# Tuning a minibinder against an acylphosphatase

Target, a hexapod acylphosphatase: MSAPLRKAATTSKPAASSTIKKVPSRAASSNDSSILKVNFEIRGKVQGVHFRKYTQMKATSLGLRGWCQNTEFNTVIGCMEGPRLKIEQMKQWLRSTGSPKSIISSADFKDTNPEKYTLATGFIIVK

Starting binder, 73 residues: DEERREKLRARAEAREDMEAFMRQMIREAREAQRNGNGGYYYYYDDNGTEFSMEDFFEYGFQEMLDDIFDEDQ

Structure prediction before any mutation:
């Protein structure tokens, strides 16, 4: 049941970054409607290790909106927005895991709680 | 030369890393849906055609490979 190793022979190319829709589960729909918006900066060996791409894929898998960008100070900054539970999972991943070749020295987060989404759907890499 | 061989080795290693990552993400997404931790995520193209979680991660995996192998970033 793992993803096939062959390239795209059996599927059409979807426009996946623009198409993710969140459907609340019955268990989460009433408890987790609040939105967190979090600015972050991640320090360590986080450039030249595909960190932004893995961040994009991880955030997308959690249904988070946002962006990330390399800085001139060898860090990665960004912003993410979504349900509290998913935001906390993303924070944990950013603190302790990151991309396979990354080394996370520290991660800073600044949370706000907007009344509604302020970022567009999707998670993008800012060059 | 040695620089070219190192790049090919790095690409092969990156491919293995990404395959492991994508398998883990699919596993986590399935577990989250089963446990009700957050909403279900459905993936749609611009025409509204639904595609599976596995197809979404496979497509994203192909995009990551294309970025790495085509641009050497």

The site centered on the target helix running through Lys53, Tyr54, Met57, Lys58 and Thr60, a hydrophobic patch flanked by positive charges. The binder laid two helices against it, while its connecting loop reached target Leu62, Gly63 and the target's N-terminal stretch. All structures and binding outcomes here were computed, not measured.

Each mutant was built on the current lead, initially the starting binder. Residues are the binder's unless marked as the target's.

## Helix 1 and the hydrophobic patch

The short version for Glu19Phe + Phe21Asp + Tyr40Arg + Gln62Ser: likely far worse binding. Phe21 had rested against target Tyr54, Met57 and Lys58, while the other three made little or no contact. No reliable pose emerged, but putting a carboxylate against that greasy patch was a plausible cause.

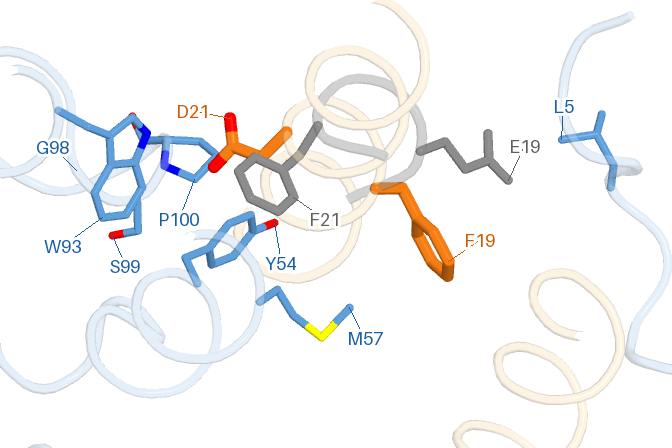
Phe21Asp and Glu19Phe overlaid on the earlier pose near target Tyr54 and Met57, with old side chains gray, new ones orange and target residues blue. In every panel, a dashed line is a polar contact in that particular model; the text goes by what most predictions agree on, which may be fewer bonds.

In the model, Phe21Trp + Tyr41Arg + Asp45Glu + Met64Asn rendered the binder far less sticky toward the target. All four positions had made contacts, including loop Tyr41 with target Leu62 and Gly63, and helix 2's Met64 with target Lys53 and Tyr54. The pose was again uncertain, and no single replacement could be blamed.

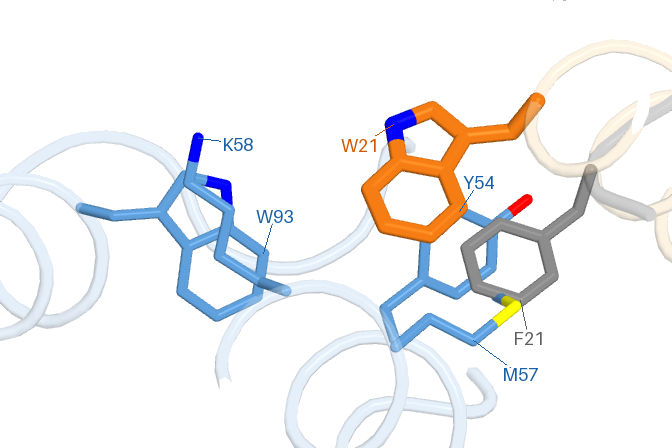
Phe21Trp beside target Tyr54, Met57 and Lys58.

## The edges of the helical contact

With Phe57Leu + Ile68Ser engineered into helix 2, the target was predicted to find the binder an essentially unchanged partner. Leu57 grazed target Met57 and Ser61 as the phenylalanine had, and Ser68 gave up only a faint touch on target His50. Apparently neither position had contributed much.

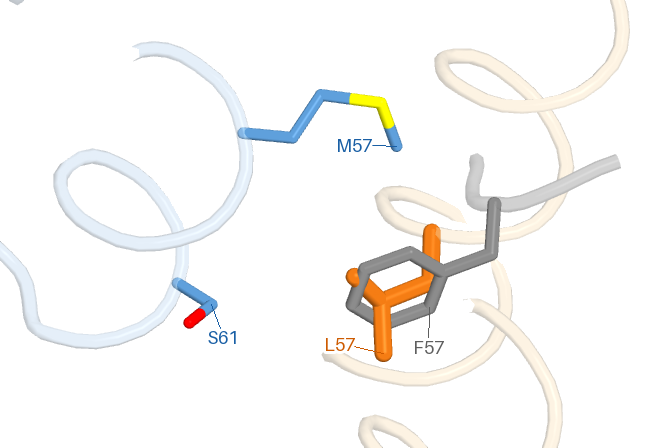
Phe57Leu beside target Met57 and Ser61.

With Glu13Gln + Glu58Asp, predicted binding held steady. Helix 1's Glu13 lost its packing and salt bridge with target Lys101, and position 58 stopped brushing target Arg6. The bridge seemed dispensable here, as ion pairs exposed to water often are.

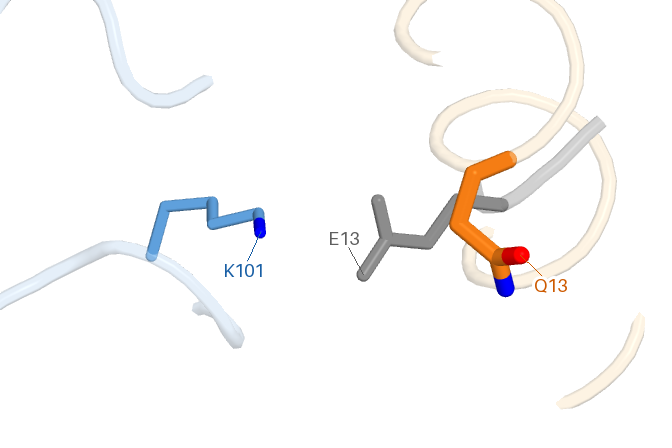
Glu13Gln beside target Lys101.

## The loop and its flanking helices

With Ala10Gln + Tyr40Pro, the binder ranked above the current lead in predicted binding, and both replacements were kept. Position 10 made no steady contact either way. In the loop, Tyr40 had only skimmed target Val23, whereas Pro40 formed a backbone hydrogen bond with target Ser25. Proline restricts the backbone, which may have favored a useful loop shape.

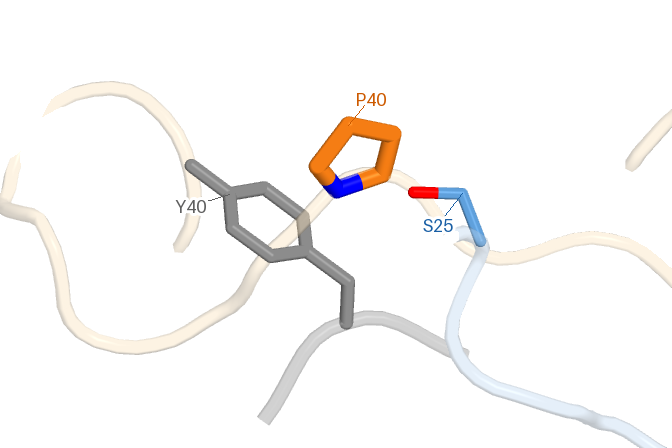
Tyr40Pro near target Ser25, with the old binder overlaid on the new pose.

The short version for Met25Glu + Phe56Tyr + Gly60Met: better predicted binding, and a new lead. On helix 1, Glu25 still lay against target Lys58 but added a salt bridge to it and a hydrogen bond to target Ser61. On helix 2, Gly60 had hardly reached target Met57, while Met60 covered target Lys53, Gln56 and Met57. Position 56 kept target Ile20 and Thr60 but let go of Met57, and Glu63 gained a bridge to target Lys53. Both charge pairing and gap filling could have helped.

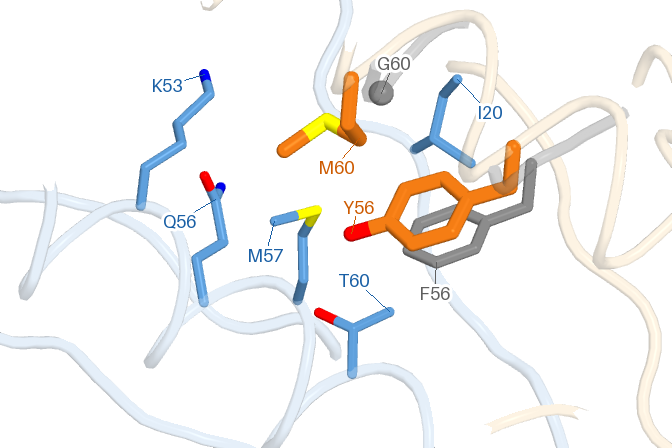
Phe56Tyr and Gly60Met with target Ile20, Lys53, Gln56, Met57 and Thr60.

Ile26Arg + Ala29Arg + Asn37Glu + Tyr43Pro made the modelled binder stickier, and all four were carried forward. Loop residue Glu37 retained the asparagine's contact with target Leu85 and added a salt bridge to target Lys86. Neither helix 1 arginine engaged the target. Pro43 abandoned the tyrosine's packing on target Ile20, Lys22 and Thr60, suggesting those contacts were expendable.

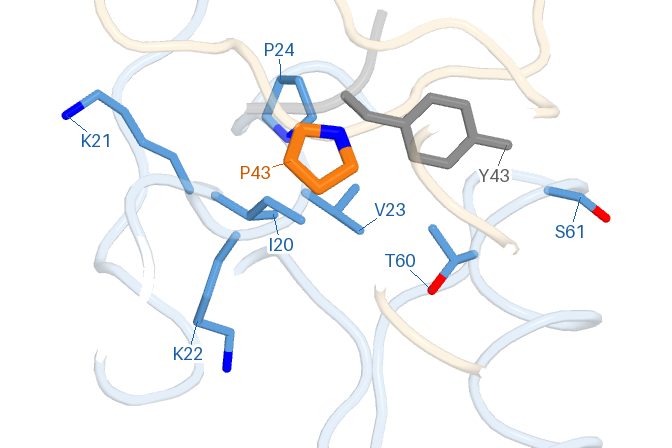
Tyr43Pro near target Ile20, Lys22 and Thr60.

With Tyr44Trp + Glu63Arg built in, the target was expected to find a looser partner. Trp44 picked up target Val23, but Arg63 lost the bridge to target Lys53. Met60's contact with that lysine also went, as did Asp72's bridge to target Arg52. A positive charge near this basic surface may have cost more than the larger ring gained.

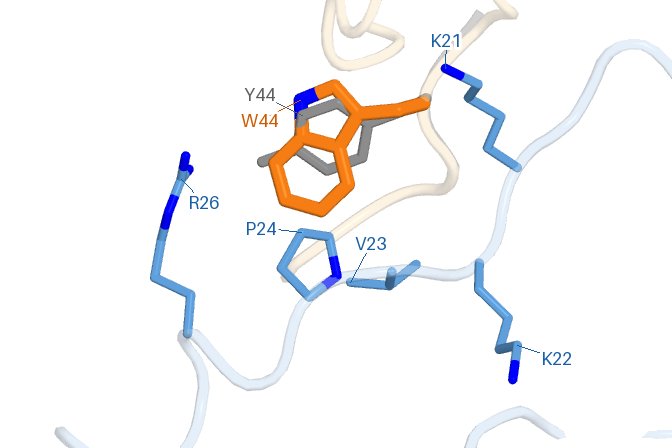
Tyr44Trp near target Val23, with the old binder overlaid on the new pose.

With Tyr42Phe + Phe57Tyr, computed binding improved, and this mutant became the current lead. One ring lost a hydroxyl and the other gained one, yet loop position 42 still sat on target Ser61 and helix position 57 on target Met57. The pose shifted and some contacts elsewhere disappeared, so the contacts did not explain the gain.

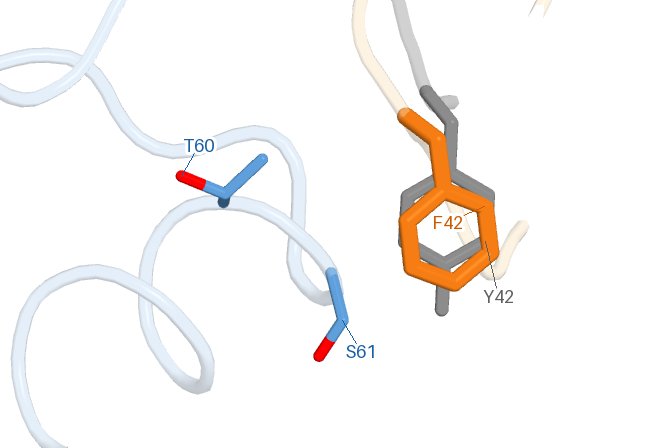
Tyr42Phe beside target Thr60 and Ser61.

## Around target Met57, Ser61 and Lys86

With Asp45Glu + Tyr59Arg, the design was predicted to rank below the current lead as a binder. Neither position had a steady contact before or after. However, Glu37 left target Leu85, and the loop lost backbone hydrogen bonds from Gly38 to target Lys86 and from Tyr41 to target Ser61. The damage therefore looked indirect.

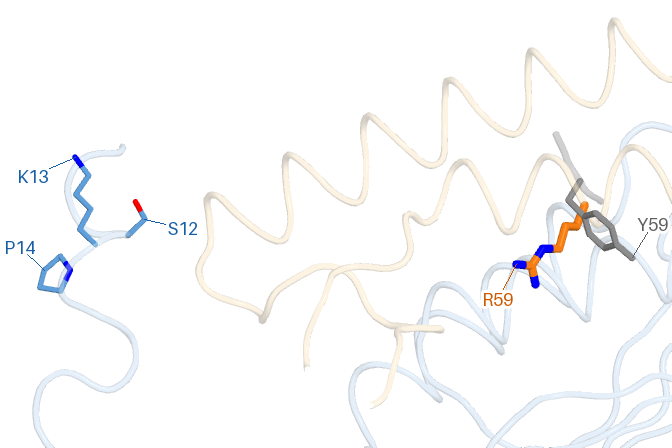
Tyr59Arg near target Ser12, Lys13 and Pro14.

The short version for Glu28Gln + Pro40Glu: much worse predicted binding. On helix 1, the salt bridge to target Lys58 became a hydrogen bond. Glu40 only grazed target Ser61, where proline had packed, and the Gly38 and Tyr41 backbone bonds vanished. Weaker charge pairing and a floppier loop were both plausible causes.

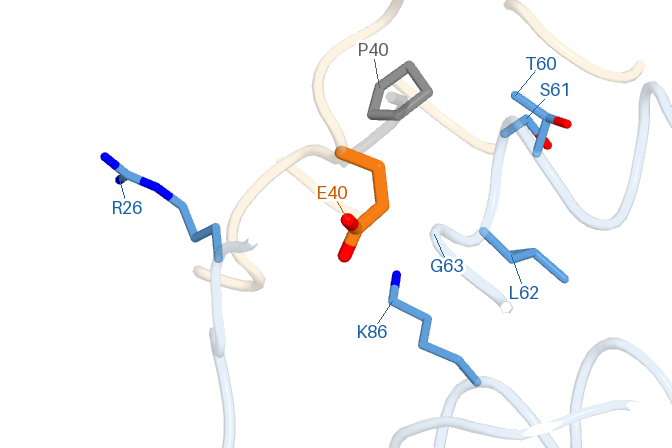
Pro40Glu near target Ser61, Leu62 and Lys86.

Phe21Tyr + Tyr57Asn left the modelled binder far less sticky. Both positions still met target Met57, and Tyr21 also kept target Tyr54. Elsewhere, Met18 lost target Met57 and the loop lost contacts with target Leu85 and Lys86. Added polarity at 21 or the missing ring at 57 may have changed how the binder sat.

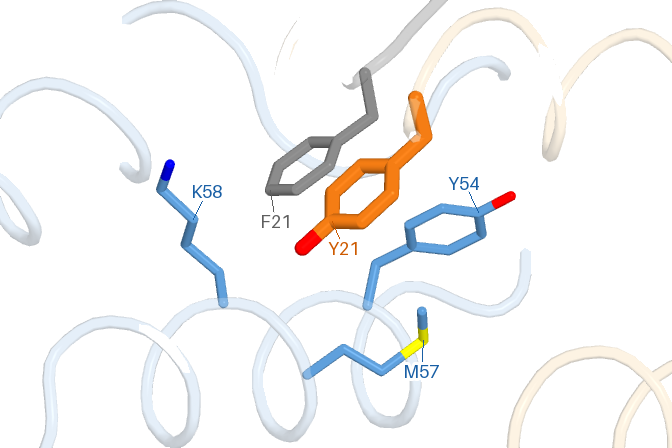
Phe21Tyr beside target Tyr54, Met57 and Lys58.

Given Met18Leu + Glu54Asp, the target was predicted to find much the same partner, so the lead stayed. Leu18 preserved helix 1's packing on target Met57 and added a backbone hydrogen bond to target Tyr54, while binder position 54 stayed out of contact. One hydrophobic side chain seemed to stand in for the other.

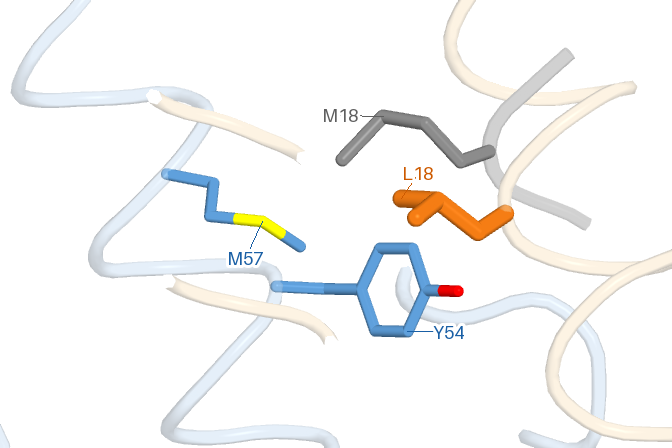
Met18Leu beside target Tyr54 and Met57.

With Glu13Lys + Glu37Gln + Pro40Asn + Tyr56Ile, predicted binding weakened sharply. Lys13 could not pair with target Lys101, and Gln37 lost the bridge to target Lys86 and a hydrogen bond to target Gln89. Asn40 left target Ser61, and Ile56 merely brushed target Thr60, where tyrosine had covered both it and Met57. The losses could not be weighed separately.

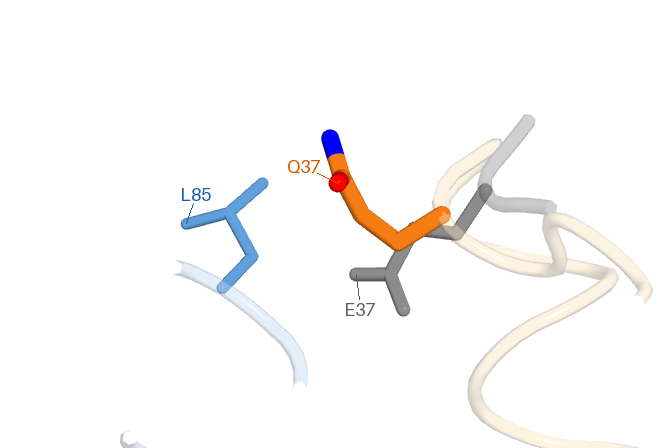
Glu37Gln near target Leu85, with the old binder overlaid on the new pose.

## Along the loop and neighboring surfaces

With Ala12Glu + Asp46Ala, the design ranked alongside the current lead in computed binding and was not kept. Neither the helix 1 site nor the loop site steadily touched the target before or after, which probably explained the tolerance.

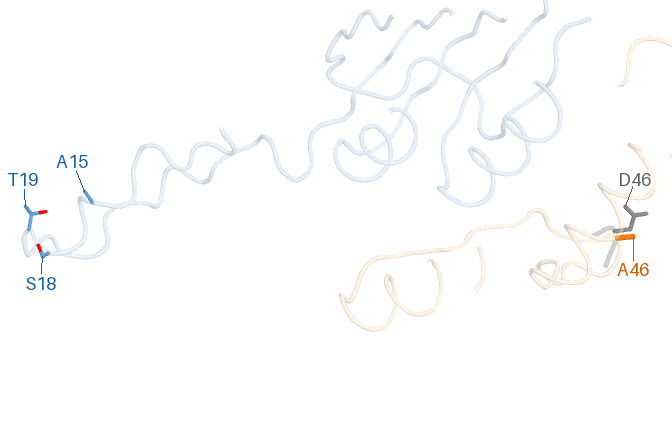
Asp46Ala near target Ala15, Ser18 and Thr19.

The short version for Tyr41Phe + Tyr59Phe: worse expected binding. Tyr41 had bonded to the backbone of target Ser61 and lain against target Leu62 and Gly63, but Phe41 only skimmed target Thr60. Gly38's bond also went, while position 59 stayed out of contact. The Tyr41 hydroxyl may have helped seat the loop, though an indirect effect from 59 remained possible.

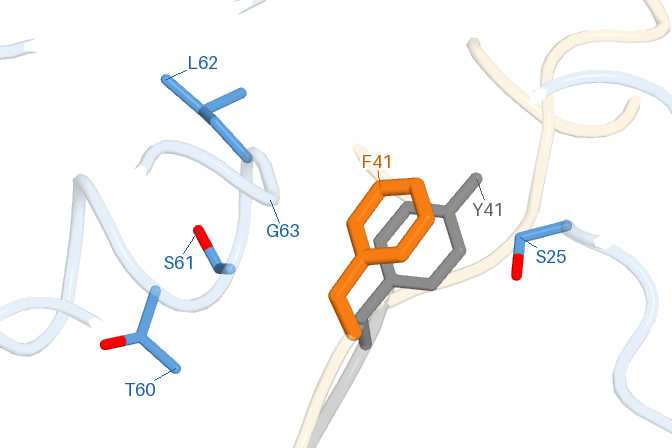
Tyr41Phe near target Thr60 through Gly63, with the old binder overlaid on the new pose.

In the prediction, Phe21Thr + Phe42Ile made the binder much less sticky. Thr21 kept target Tyr54 but no longer reached Met57, and Ile42 lost target Ser61. Hydrogen bonds from Glu25 and Gly38 disappeared too. These smaller, branched side chains probably could not cover what the rings had.

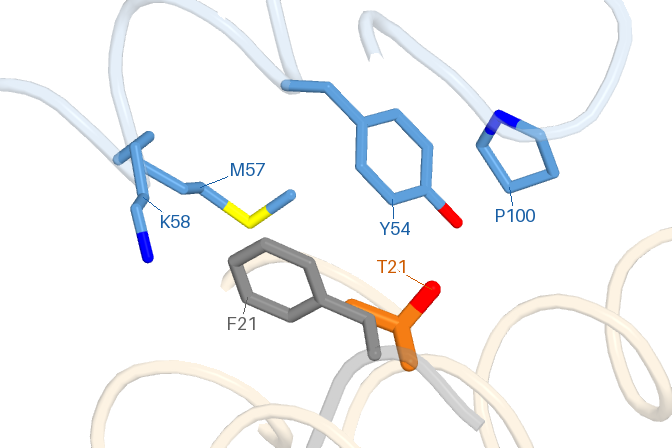
Phe21Thr beside target Tyr54 and Met57.

With Gly38Pro + Tyr41Pro + Asp46Ala + Phe51Trp engineered into the loop, the target was expected to find a looser partner. Both prolines lost their predecessors' contacts, including the backbone bonds to target Lys86 and Ser61. Proline lacks an amide hydrogen and limits backbone angles, either of which could have mattered. Trp51 found no partner, and new contacts such as Ala46 with target Arg6 did not compensate.

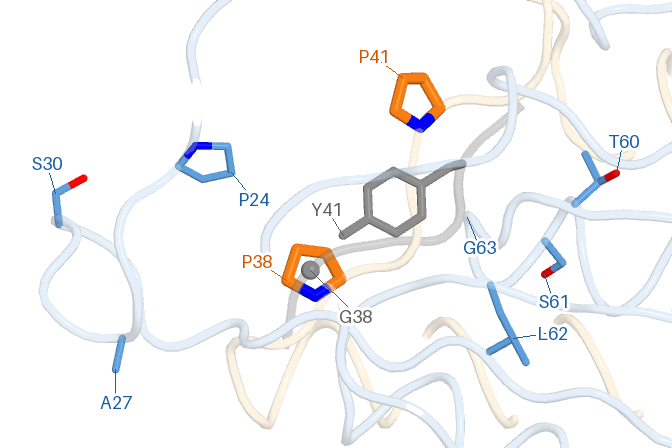
Tyr41Pro and Gly38Pro near target Ser61, Leu62 and Gly63.

## What this target wants

The best design came from the Tyr42Phe + Phe57Tyr mutant and was predicted to bind far better than the start. It also carried Ala10Gln, Met25Glu, Ile26Arg, Ala29Arg, Asn37Glu, Tyr40Pro, Tyr43Pro, Phe56Tyr and Gly60Met.

Final binder: DEERREKLRQRAEAREDMEAFMRQERRERREAQRNGEGGPYFPYDDNGTEFSMEDYYEYMFQEMLDDIFDEDQ

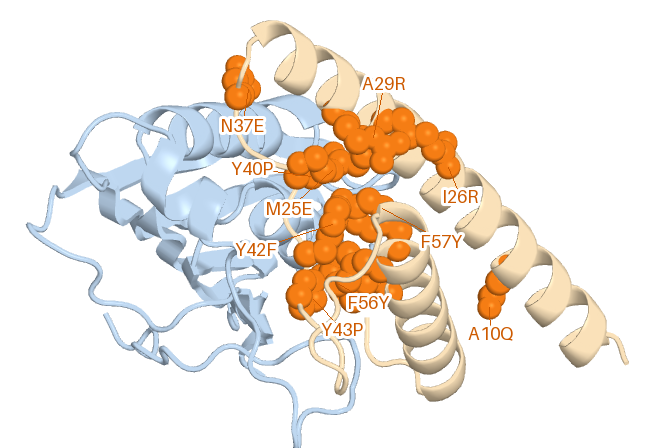
The final complex, with the target pale blue, the binder pale orange and side chains that differ from the start as orange spheres.

The predictions favored hydrophobic cover over target Tyr54 and Met57, supplied by Phe21, Met18, Met60, Met64 and rings at 56 and 57. Leucine appeared acceptable at 18. Every mutant that replaced Phe21 fared far worse, although each carried other replacements too.

Around that patch, they favored acidic side chains facing the target's lysines: Glu25 and Glu28 for target Lys58, Glu37 for target Lys86, and Glu63 for target Lys53. In the loop, they favored Gly38, Pro40, Tyr41 and Phe42, seated against target Ser61 through Gly63 and Lys86. Every mutant of the final design that fared worse lost Gly38's backbone bond.

The models thus argued against neutralizing or reversing those acids, putting smaller or more polar residues at 21, and disturbing the loop's backbone bonds. Proline appeared in improved designs at 40 and 43, but was best avoided at 38 and 41.